# Side-chain substitutions at a nanobody interface with a NUDIX hydrolase

The target is a NUDIX hydrolase from Microbacteriaceae: MRPDETLVQVTKNAPWLPAGGRAEAFRGGIPPHPMSMVRLLLVRGDEAFCVPRPESGRLDLPTRITGEDDPTGLQTVATLAHDVIGALCDLTFVGAVRNVVATGTADYAWPTPEAHFGLWTTAADPAIEGEWLTIAGEASSLREKHWYPIVAGVGAG

The starting nanobody, numbered sequentially rather than by an antibody scheme, is: EVQVVESGGGLVQPGGSLRLSCAASGFSLGVPGFVMGWYRQAPGNQHERVALIASDGASQFPDSVKGRFTISRDNAKNTGYLQMNSLKSEDTAVYYCAAFDIGKVRPSYWGQGTQVTVSS

Here is the predicted structure of the unmutated complex.
């Protein structure tokens, strides 16, 4: 964990990761490297803007894989935001999930020993179709997302 | 049904080049949210990721191949390509094309593999 990061959840032996893998959710700091994926959090009241995944149809935040020439994800998230919002906007890094997985682990898609899945936000409306899902509350389907600990309490206040 | 099929493997001398192809069916390479990847496995070793490419062309490589391998796609043919240059004996392996949803940590669909052998 880097000094400017606030760790909000650690899941040791995370069941969605290879054996011995852990996930660290944190707020703050600067976008770490390697950044593997960026997510865009657009909030309206206590709701977040979501789009369906192509295979499952399940709703999640707008998301994009970060390319080799963008190790902190800054260019990728700007392009994602432009595609979703239709305009240039100021983006704020909120935090990330850090997967810690041993080097040499089989059938694992992301970099080792660390891979980052960052979350950015902005005060703007989407220009594409999607759905608004509640963030807070026991019925929220977003509570199960790996990034959710980063925003826990966002819609509560 | 999502399927991926590799081709283009073969025997090459050290320092040589090969281009592998990965033909996709059951999904479109241009659709956001799908990722195509290349993995390799040498005898006695586990799979190693060697490249990923997203629908918009964004790509990732591990340090072991960075600068030597490039990845591209042809959306009209629904085919991805792995260009392997400056090949070394350590690159000898079966190469697999794979596809998965962007939210996964493991590929969901694997090809059958194509052998690449780098030797004199």
């Amino acid at each position: 964990m880097r000094p400017d990061e606030t760790l909000v959840q650690v899941t040791k032996n995370a069941p969605w990761l290879p054996a011995g893998g852990r996930a660290e959710a944190f707020r703050g700091g600067i976008p770490p490297h390697p950044m593997s994926m960026v997510r865009l959090l657009l909030v309206r009241g206590d709701e977040a803007f979501c789009v369906p995944r192509p295979e499952s149809g399940r709703l999640d935040l707008p998301t994009r894989i970060t390319g080799e020439d963008d190790p902190t994800g800054l260019q990728t998230v700007a392009t994602l935001a432009h595609d979703v919002i239709g305009a240039l906007c100021d983006l704020t890094f909120v935090g990330a999930v850090r997967n810690v997985v041993a080097t040499g682990t089989a059938d694992y898609a992301w970099p080792t020993p660390e891979a980052h899945f960052g979350l950015w936000t902005t005060a703007a409306d989407p220009a594409i179709e999607g759905e608004w899902l509640t963030i807070a509350g026991e019925a929220s389907s977003l509570r199960e997302k790996h990034w959710y600990p980063i925003v826990a309490g966002v819609g509560a206040g | 049904e999502v399927q991926v099929v590799e081709s283009g493997g073969g025997l090459v001398q050290p320092g040589g080049s090969l281009r592998l192809s990965c033909a996709a069916s059951g999904f479109s390479l241009g659709v956001p949210g799908f990722v195509m990847g290349w993995y390799r496995q040498a005898p006695g070793n586990q799979h190693e990721r060697v490249a990923l490419i997203a629908s918009d062309g964004a790509s990732q490589f591990p340090d072991s191949v960075k600068g030597r391998f490039t990845i591209s796609r042809d959306n009209a043919k629904n085919t991805g390509y792995l260009q392997m240059n400056s090949l070394k004996s350590e690159d000898t392996a079966v190469y697999y094309c794979a596809a998965f949803d962007i939210g996964k940590v493991r590929p969901s669909y694997w090809g059958q593999g194509t052998q690449v052998t780098v030797s004199s």

Every structure described here, and every gain, loss or absence of change in binding, is computed rather than measured.

## The CDR loops and the target's Pro54, Glu55 and Glu68

The predicted verdict on the first mutant, K104L, is reduced binding relative to the parent, meaning the best design so far and here the starting sequence. Lys104, in the binder's CDR3, hydrogen-bonds through its backbone to target Trp110. Leucine could make the same bond, yet the mutant cannot be placed reliably on the target, so the contacts leave the loss unexplained.

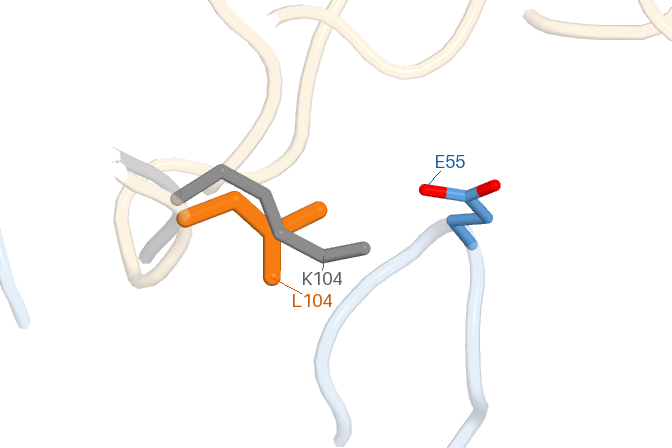
K104L near target Glu55, with the old side chain in gray, the new one in orange and the target in blue. These views use one predicted model apiece and draw its polar contacts as dashes; the description keeps to bonds found in a majority of the models.

For Y109G, computed affinity for the target worsens. Tyr109 of CDR3 lies against target Glu55 and hydrogen-bonds to it, whereas the mutant has no dependable bound structure. Glycine offers neither ring nor hydroxyl and makes the backbone more flexible, any of which could contribute.

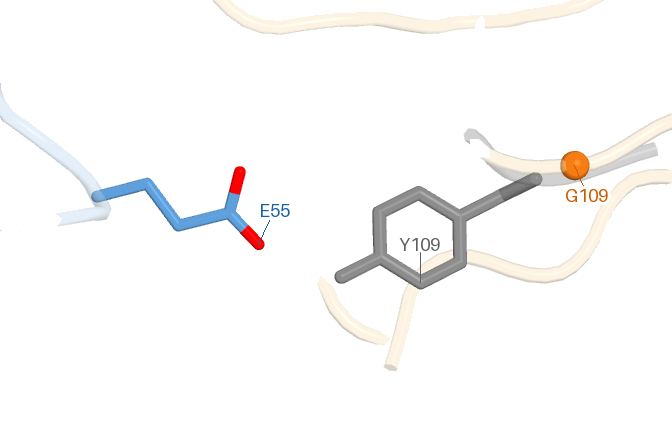
Y109G beside target Glu55.

Carrying F61Y+V105P, the binder is expected to attach less firmly. In the parent, Phe61 of CDR2 rests on target Glu68 and bonds to it through the main chain. Val105 of CDR3 touches target Tyr108 and Trp110 and pairs its backbone with that of target Ala109. The mutant's orientation is uncertain, and the loss cannot be assigned to either substitution from this comparison.

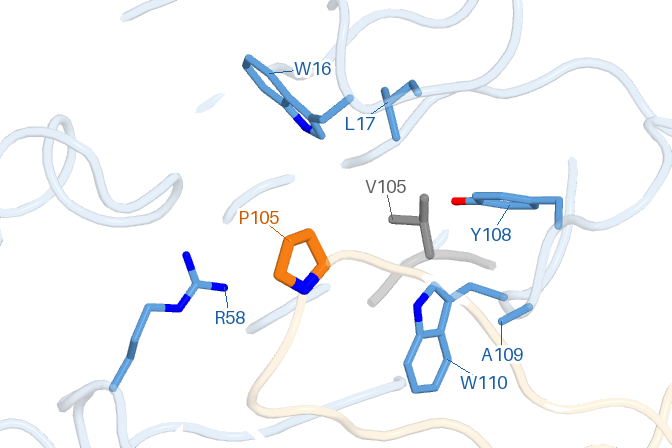
V105P, laid onto the earlier design's pose, with target Trp16, Leu17, Tyr108, Ala109 and Trp110.

With G33L+Y109N in place, the target is predicted to be engaged less well than by the parent. Gly33 of CDR1 only grazes target Pro54, while binder Tyr109 holds target Glu55. No trustworthy complex emerges for the mutant. Leucine may crowd the loop, and asparagine may be too short to stand in for tyrosine, but the two effects are not separated.

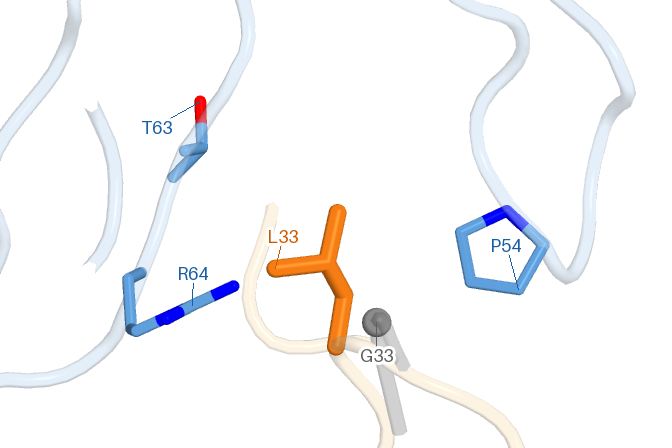
G33L with target Pro54, Thr63 and Arg64.

The computed verdict on V31T is reduced binding. Val31 of CDR1 makes only marginal contact with target Pro54, and threonine keeps its shape while exchanging a methyl group for a hydroxyl. The mutant nevertheless lacks a well-defined binding mode, which so slight a contact does not readily explain.

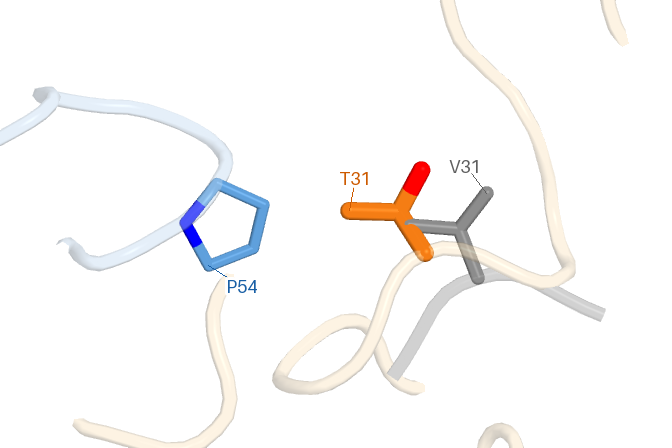
V31T next to target Pro54.

Modelled affinity falls with I102Y. Ile102 of CDR3 nestles against target Met37, Thr63, Arg64 and Ile65, all on strands. The tyrosine cannot be located with confidence, but a plausible inference is that this relatively firm surface suits a compact aliphatic group better than a long ring with a polar tip.

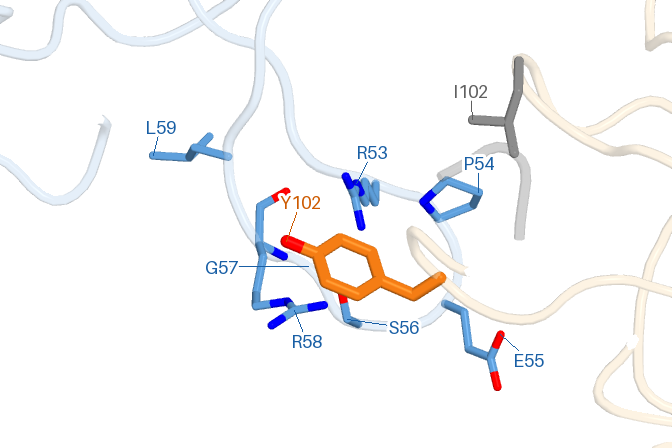
I102Y, laid onto the earlier design's pose, with the target segment from Arg53 to Leu59.

Carrying F34K, the binder is predicted to hold the target less firmly. Phe34 of CDR1 covers target Pro54 and Glu55, and the lysine mutant yields no reliable arrangement. Although a positive charge might seem suited to the glutamate, aromatic rings stack well on proline, and that packing is probably worth more here.

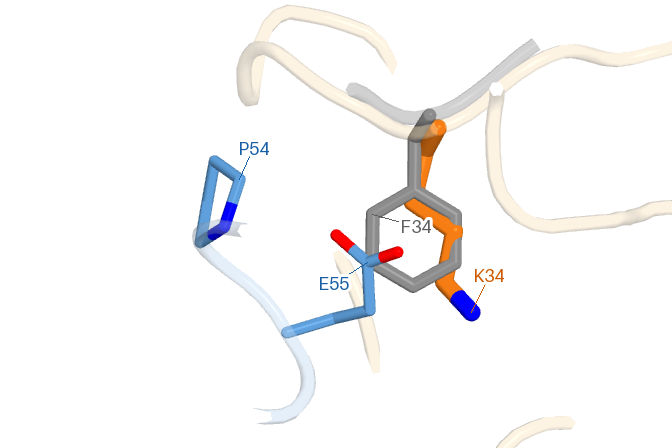
F34K with target Pro54 and Glu55.

With S59Y in place, modelled engagement is poorer than the parent's. Ser59 of CDR2 shares a main-chain hydrogen bond with target Glu68. The mutant's geometry is unresolved, although a bulky ring could hinder the close approach that such a bond requires. The starting design therefore remains the parent.

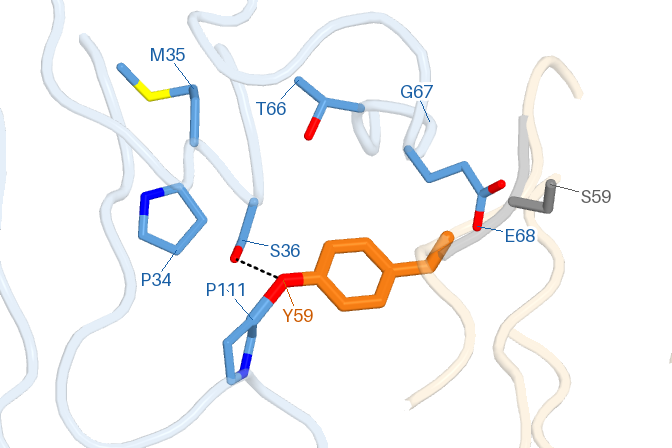
S59Y with target Ser36, Thr66, Gly67, Glu68 and Pro111.

The predicted verdict on V35I+F61R is improved binding. In CDR1, Val35 contacts target Ile65, whereas the larger Ile35 meets target Trp110. In CDR2, the packing and backbone bond of Phe61 with target Glu68 give way to a salt bridge from Arg61. Charge complementarity is an attractive explanation, but the added nonpolar bulk may also help, and neither substitution is tested alone. Both are carried forward in the new parent.

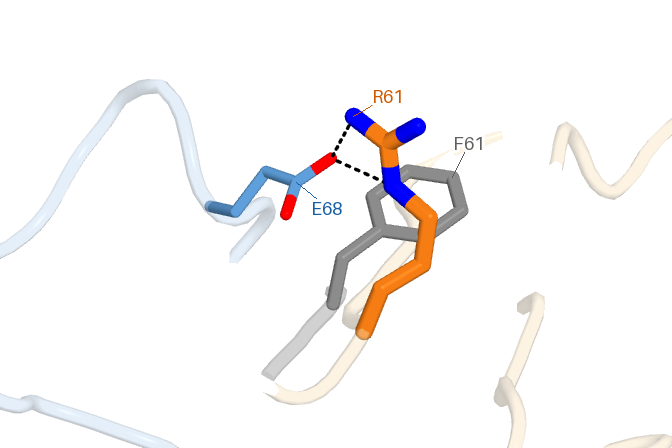
F61R beside target Glu68.

## Contacts with the target's Arg64 and Trp110 loop

When K104L is made in this parent, computed affinity is roughly maintained. Leu104 keeps the backbone hydrogen bond that Lys104 makes to target Trp110, so the side chain appears dispensable in this setting. The contrast with the first mutant suggests that a substitution's effect depends on the rest of the interface. The parent keeps its lysine.

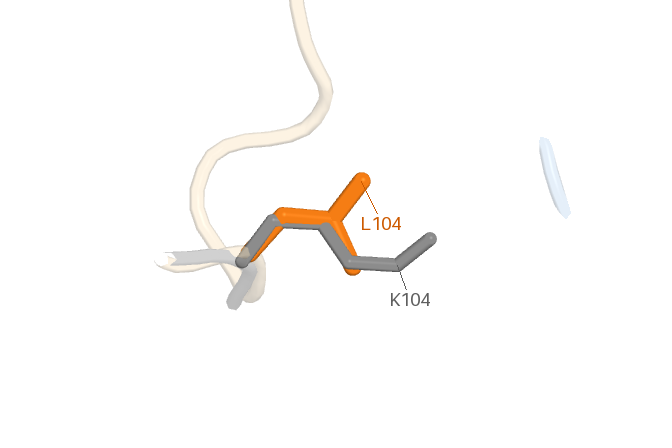
K104L, with no target residue near enough to be drawn.

Carrying D56A, the binder is expected to attach far less firmly. Asp56 of CDR2 is only just in contact with target Arg64 in the parent, although the pair forms a salt bridge in the starting design. The alanine mutant has no credible docked position. The size of the loss suggests that the carboxylate matters more than the parent's light contact implies, perhaps through electrostatic attraction or by shaping CDR2.

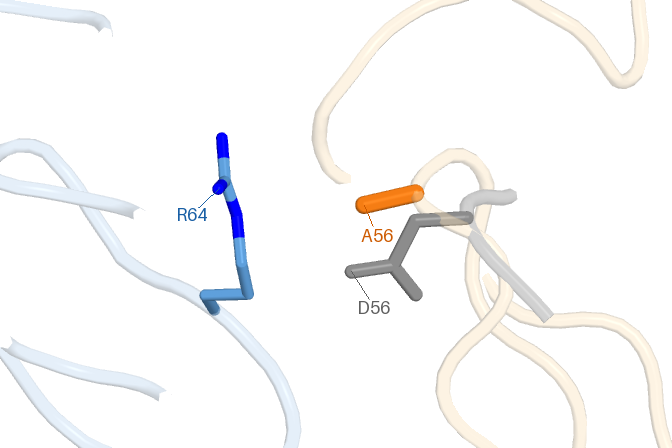
D56A beside target Arg64.

With R106L in place, the target is predicted to be engaged less well. Arg106 of CDR3 hydrogen-bonds to the backbone of target Leu17, whereas Leu106 leans on target Asp107. Binder Tyr39 and binder Trp110 also gain contact with that aspartate, while binder Val105 parts from target Trp16. The new packing apparently fails to compensate for a looser hold on the target's Trp16 and Leu17, and arginine is retained.

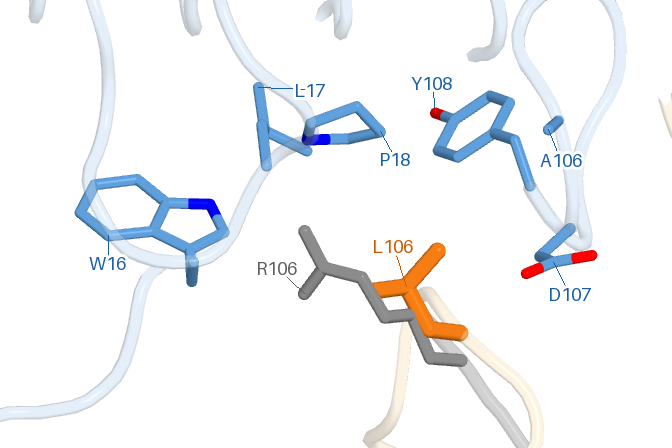
R106L with target Trp16, Leu17, Pro18 and Asp107.

The computed verdict on V105P alone is essentially unchanged binding. In this parent, Val105 touches target Trp16, Leu17, Tyr108 and Trp110. Proline gives up that packing but preserves the main-chain bond to target Ala109. Elsewhere, binder Asp101 gains a bond to the backbone of target Glu55, and binder Lys104 loses its bond to target Trp110. These changes may offset one another, or valine's packing may contribute little. Proline is not adopted.

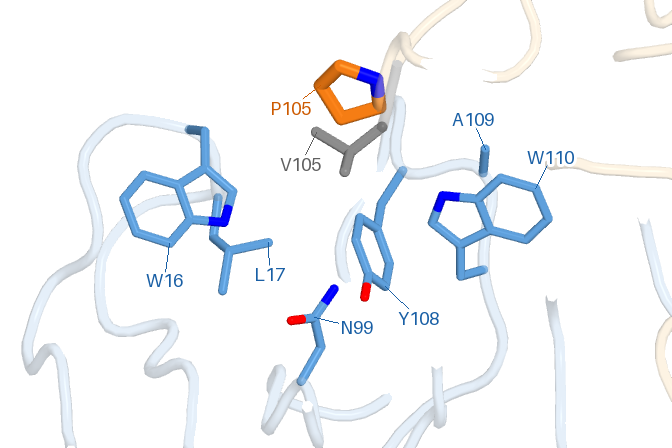
V105P with target Trp16, Leu17, Tyr108, Ala109 and Trp110.

For V105N, predicted affinity improves. Asn105 no longer packs against target Trp16, but keeps valine's contacts with target Leu17, Tyr108 and Trp110 and the backbone pairing with Ala109. It adds hydrogen bonds to target Asn99 and Trp110, and the binder's own Trp110 settles against target Asp107. The site seems to reward a small amide that can both fill space and satisfy polar partners. This mutant becomes the parent.

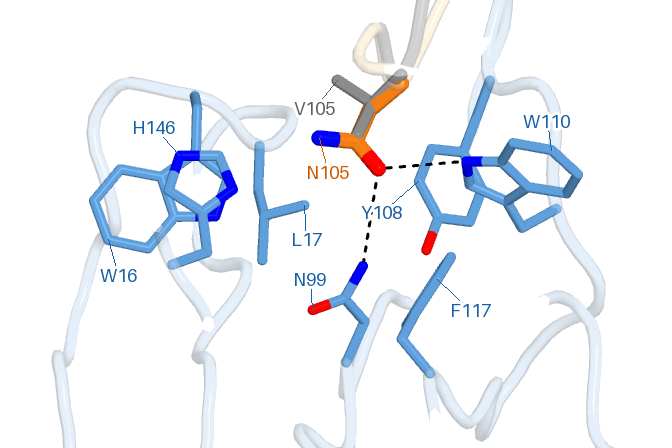
V105N with target Trp16, Leu17, Asn99, Tyr108 and Trp110.

## The CDR2 edge

Carrying S59K, the binder is expected to attach about as firmly as the parent. Lys59 makes the same main-chain bond to target Glu68 as serine, without forming a salt bridge. Contacts of binder Val31 with target Pro54 and binder Asn105 with target Leu17 lapse at no evident cost. A flexible chain may be easier to accommodate here than the earlier tyrosine, although the parents differ. Serine stays.

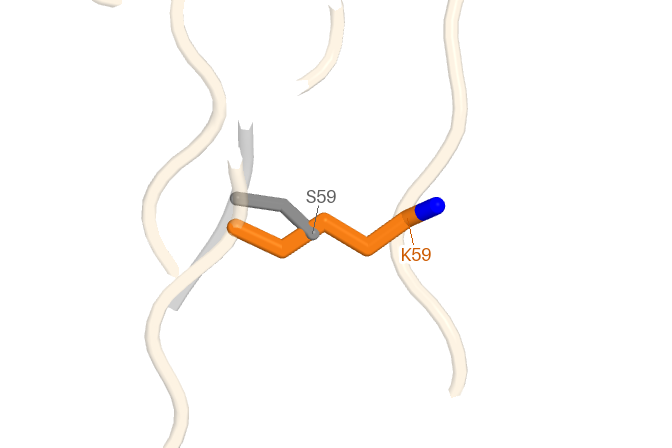
S59K, with no target residue close enough to be shown.

With Q60M in place, modelled engagement is about equal to the parent's. Gln60 of CDR2 hydrogen-bonds to the backbones of target Ser36 and Thr66, while methionine instead lies against target Trp110. Binder Val31 and Asn105 again lose touch with target Pro54 and Leu17, respectively. Nonpolar packing by a similarly slender side chain appears to make up for the lost bonds, and the parent is unchanged.

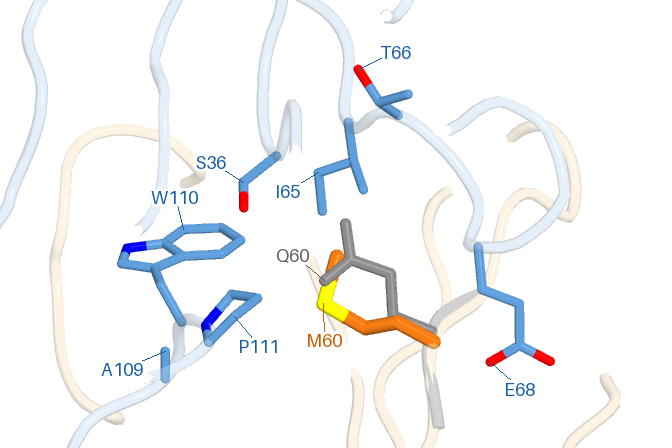
Q60M with target Ser36, Thr66 and Trp110.

The predicted verdict on Q60Y is reduced binding. Tyrosine also forfeits glutamine's hydrogen bonds, and it rests on target Pro111. Binder Arg49 gains a bond to the backbone of target Trp110, but binder Val31 leaves target Pro54 and binder His47 loses its packing against target Asp107. Since methionine is tolerated without glutamine's bonds, the bulk and rigidity of the ring are the likelier cause. Glutamine is kept.

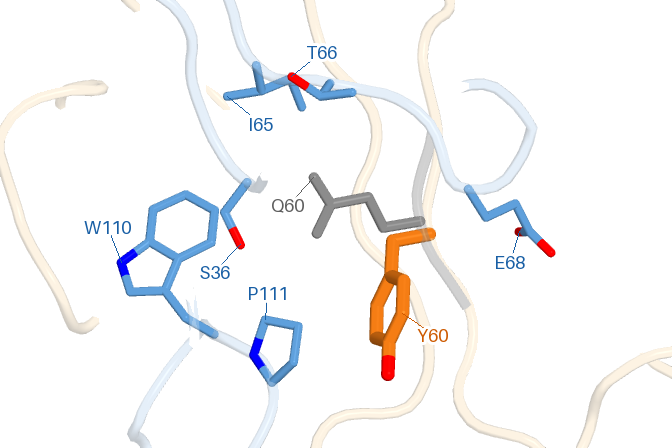
Q60Y with target Ser36, Thr66, Trp110 and Pro111.

## CDR3 and the target's Arg53 to Ser56 segment

Computed affinity rises with D101E. Asp101 of CDR3 sits against target Arg53, close to the like charge of target Glu55. Glu101 retains both features, but extends its packing to target Pro54 and Glu55 and hydrogen-bonds to the backbones of Glu55 and Ser56 and to the Ser56 side chain. The extra methylene probably lets the carboxylate reach donors in this loop, which outweighs the remaining repulsion. The substitution is retained.

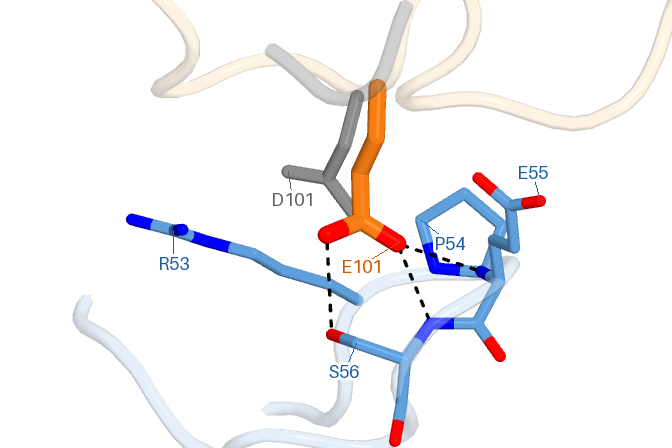
D101E with target Arg53, Pro54, Glu55 and Ser56.

## The interface as a whole

The best design of the series carries V35I+F61R+D101E+V105N. It is predicted to bind far better than the starting design, and its interface is modelled with confidence.

Its sequence is: EVQVVESGGGLVQPGGSLRLSCAASGFSLGVPGFIMGWYRQAPGNQHERVALIASDGASQRPDSVKGRFTISRDNAKNTGYLQMNSLKSEDTAVYYCAAFEIGKNRPSYWGQGTQVTVSS

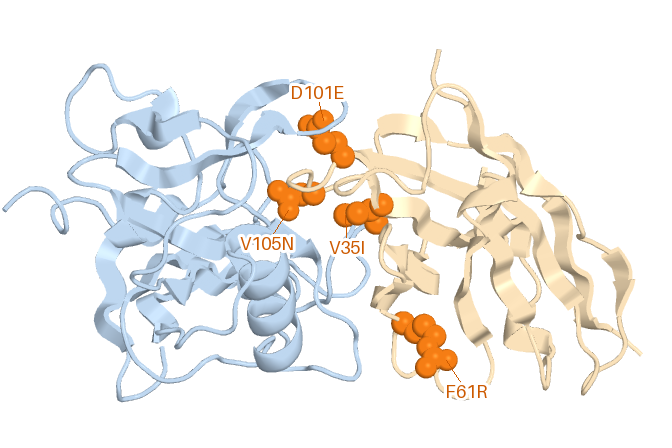
The whole final complex, with the target in pale blue, the binder in pale orange and the side chains that differ from the start as orange spheres.

The predictions favor a binder that combines nonpolar packing with well-placed polar groups. Binder position 102 is best served by an aliphatic side chain against target Met37 and Ile65, and positions 34 and 109 by aromatic rings at the target's Pro54 and Glu55 loop. Isoleucine at binder position 35, which contacts target Ile65 in the final model, and arginine at 61, facing target Glu68, are favored as a pair.

Among the binder's polar positions, the predictions favor aspartate at 56 opposite target Arg64, glutamate at 101 to reach target Ser56, and asparagine at 105 to hydrogen-bond beside target Trp110. Arginine is preferred to leucine at 106. Positions 59 and 104 bond through the backbone and allow some variation, depending on the side chain and the parent, while position 60 accepts either glutamine or methionine.

On the same predictions, a binder should avoid tyrosine at 59, 60 and 102, threonine at 31, the loss of the rings at 34 and 109, and above all the removal of the carboxylate at 56.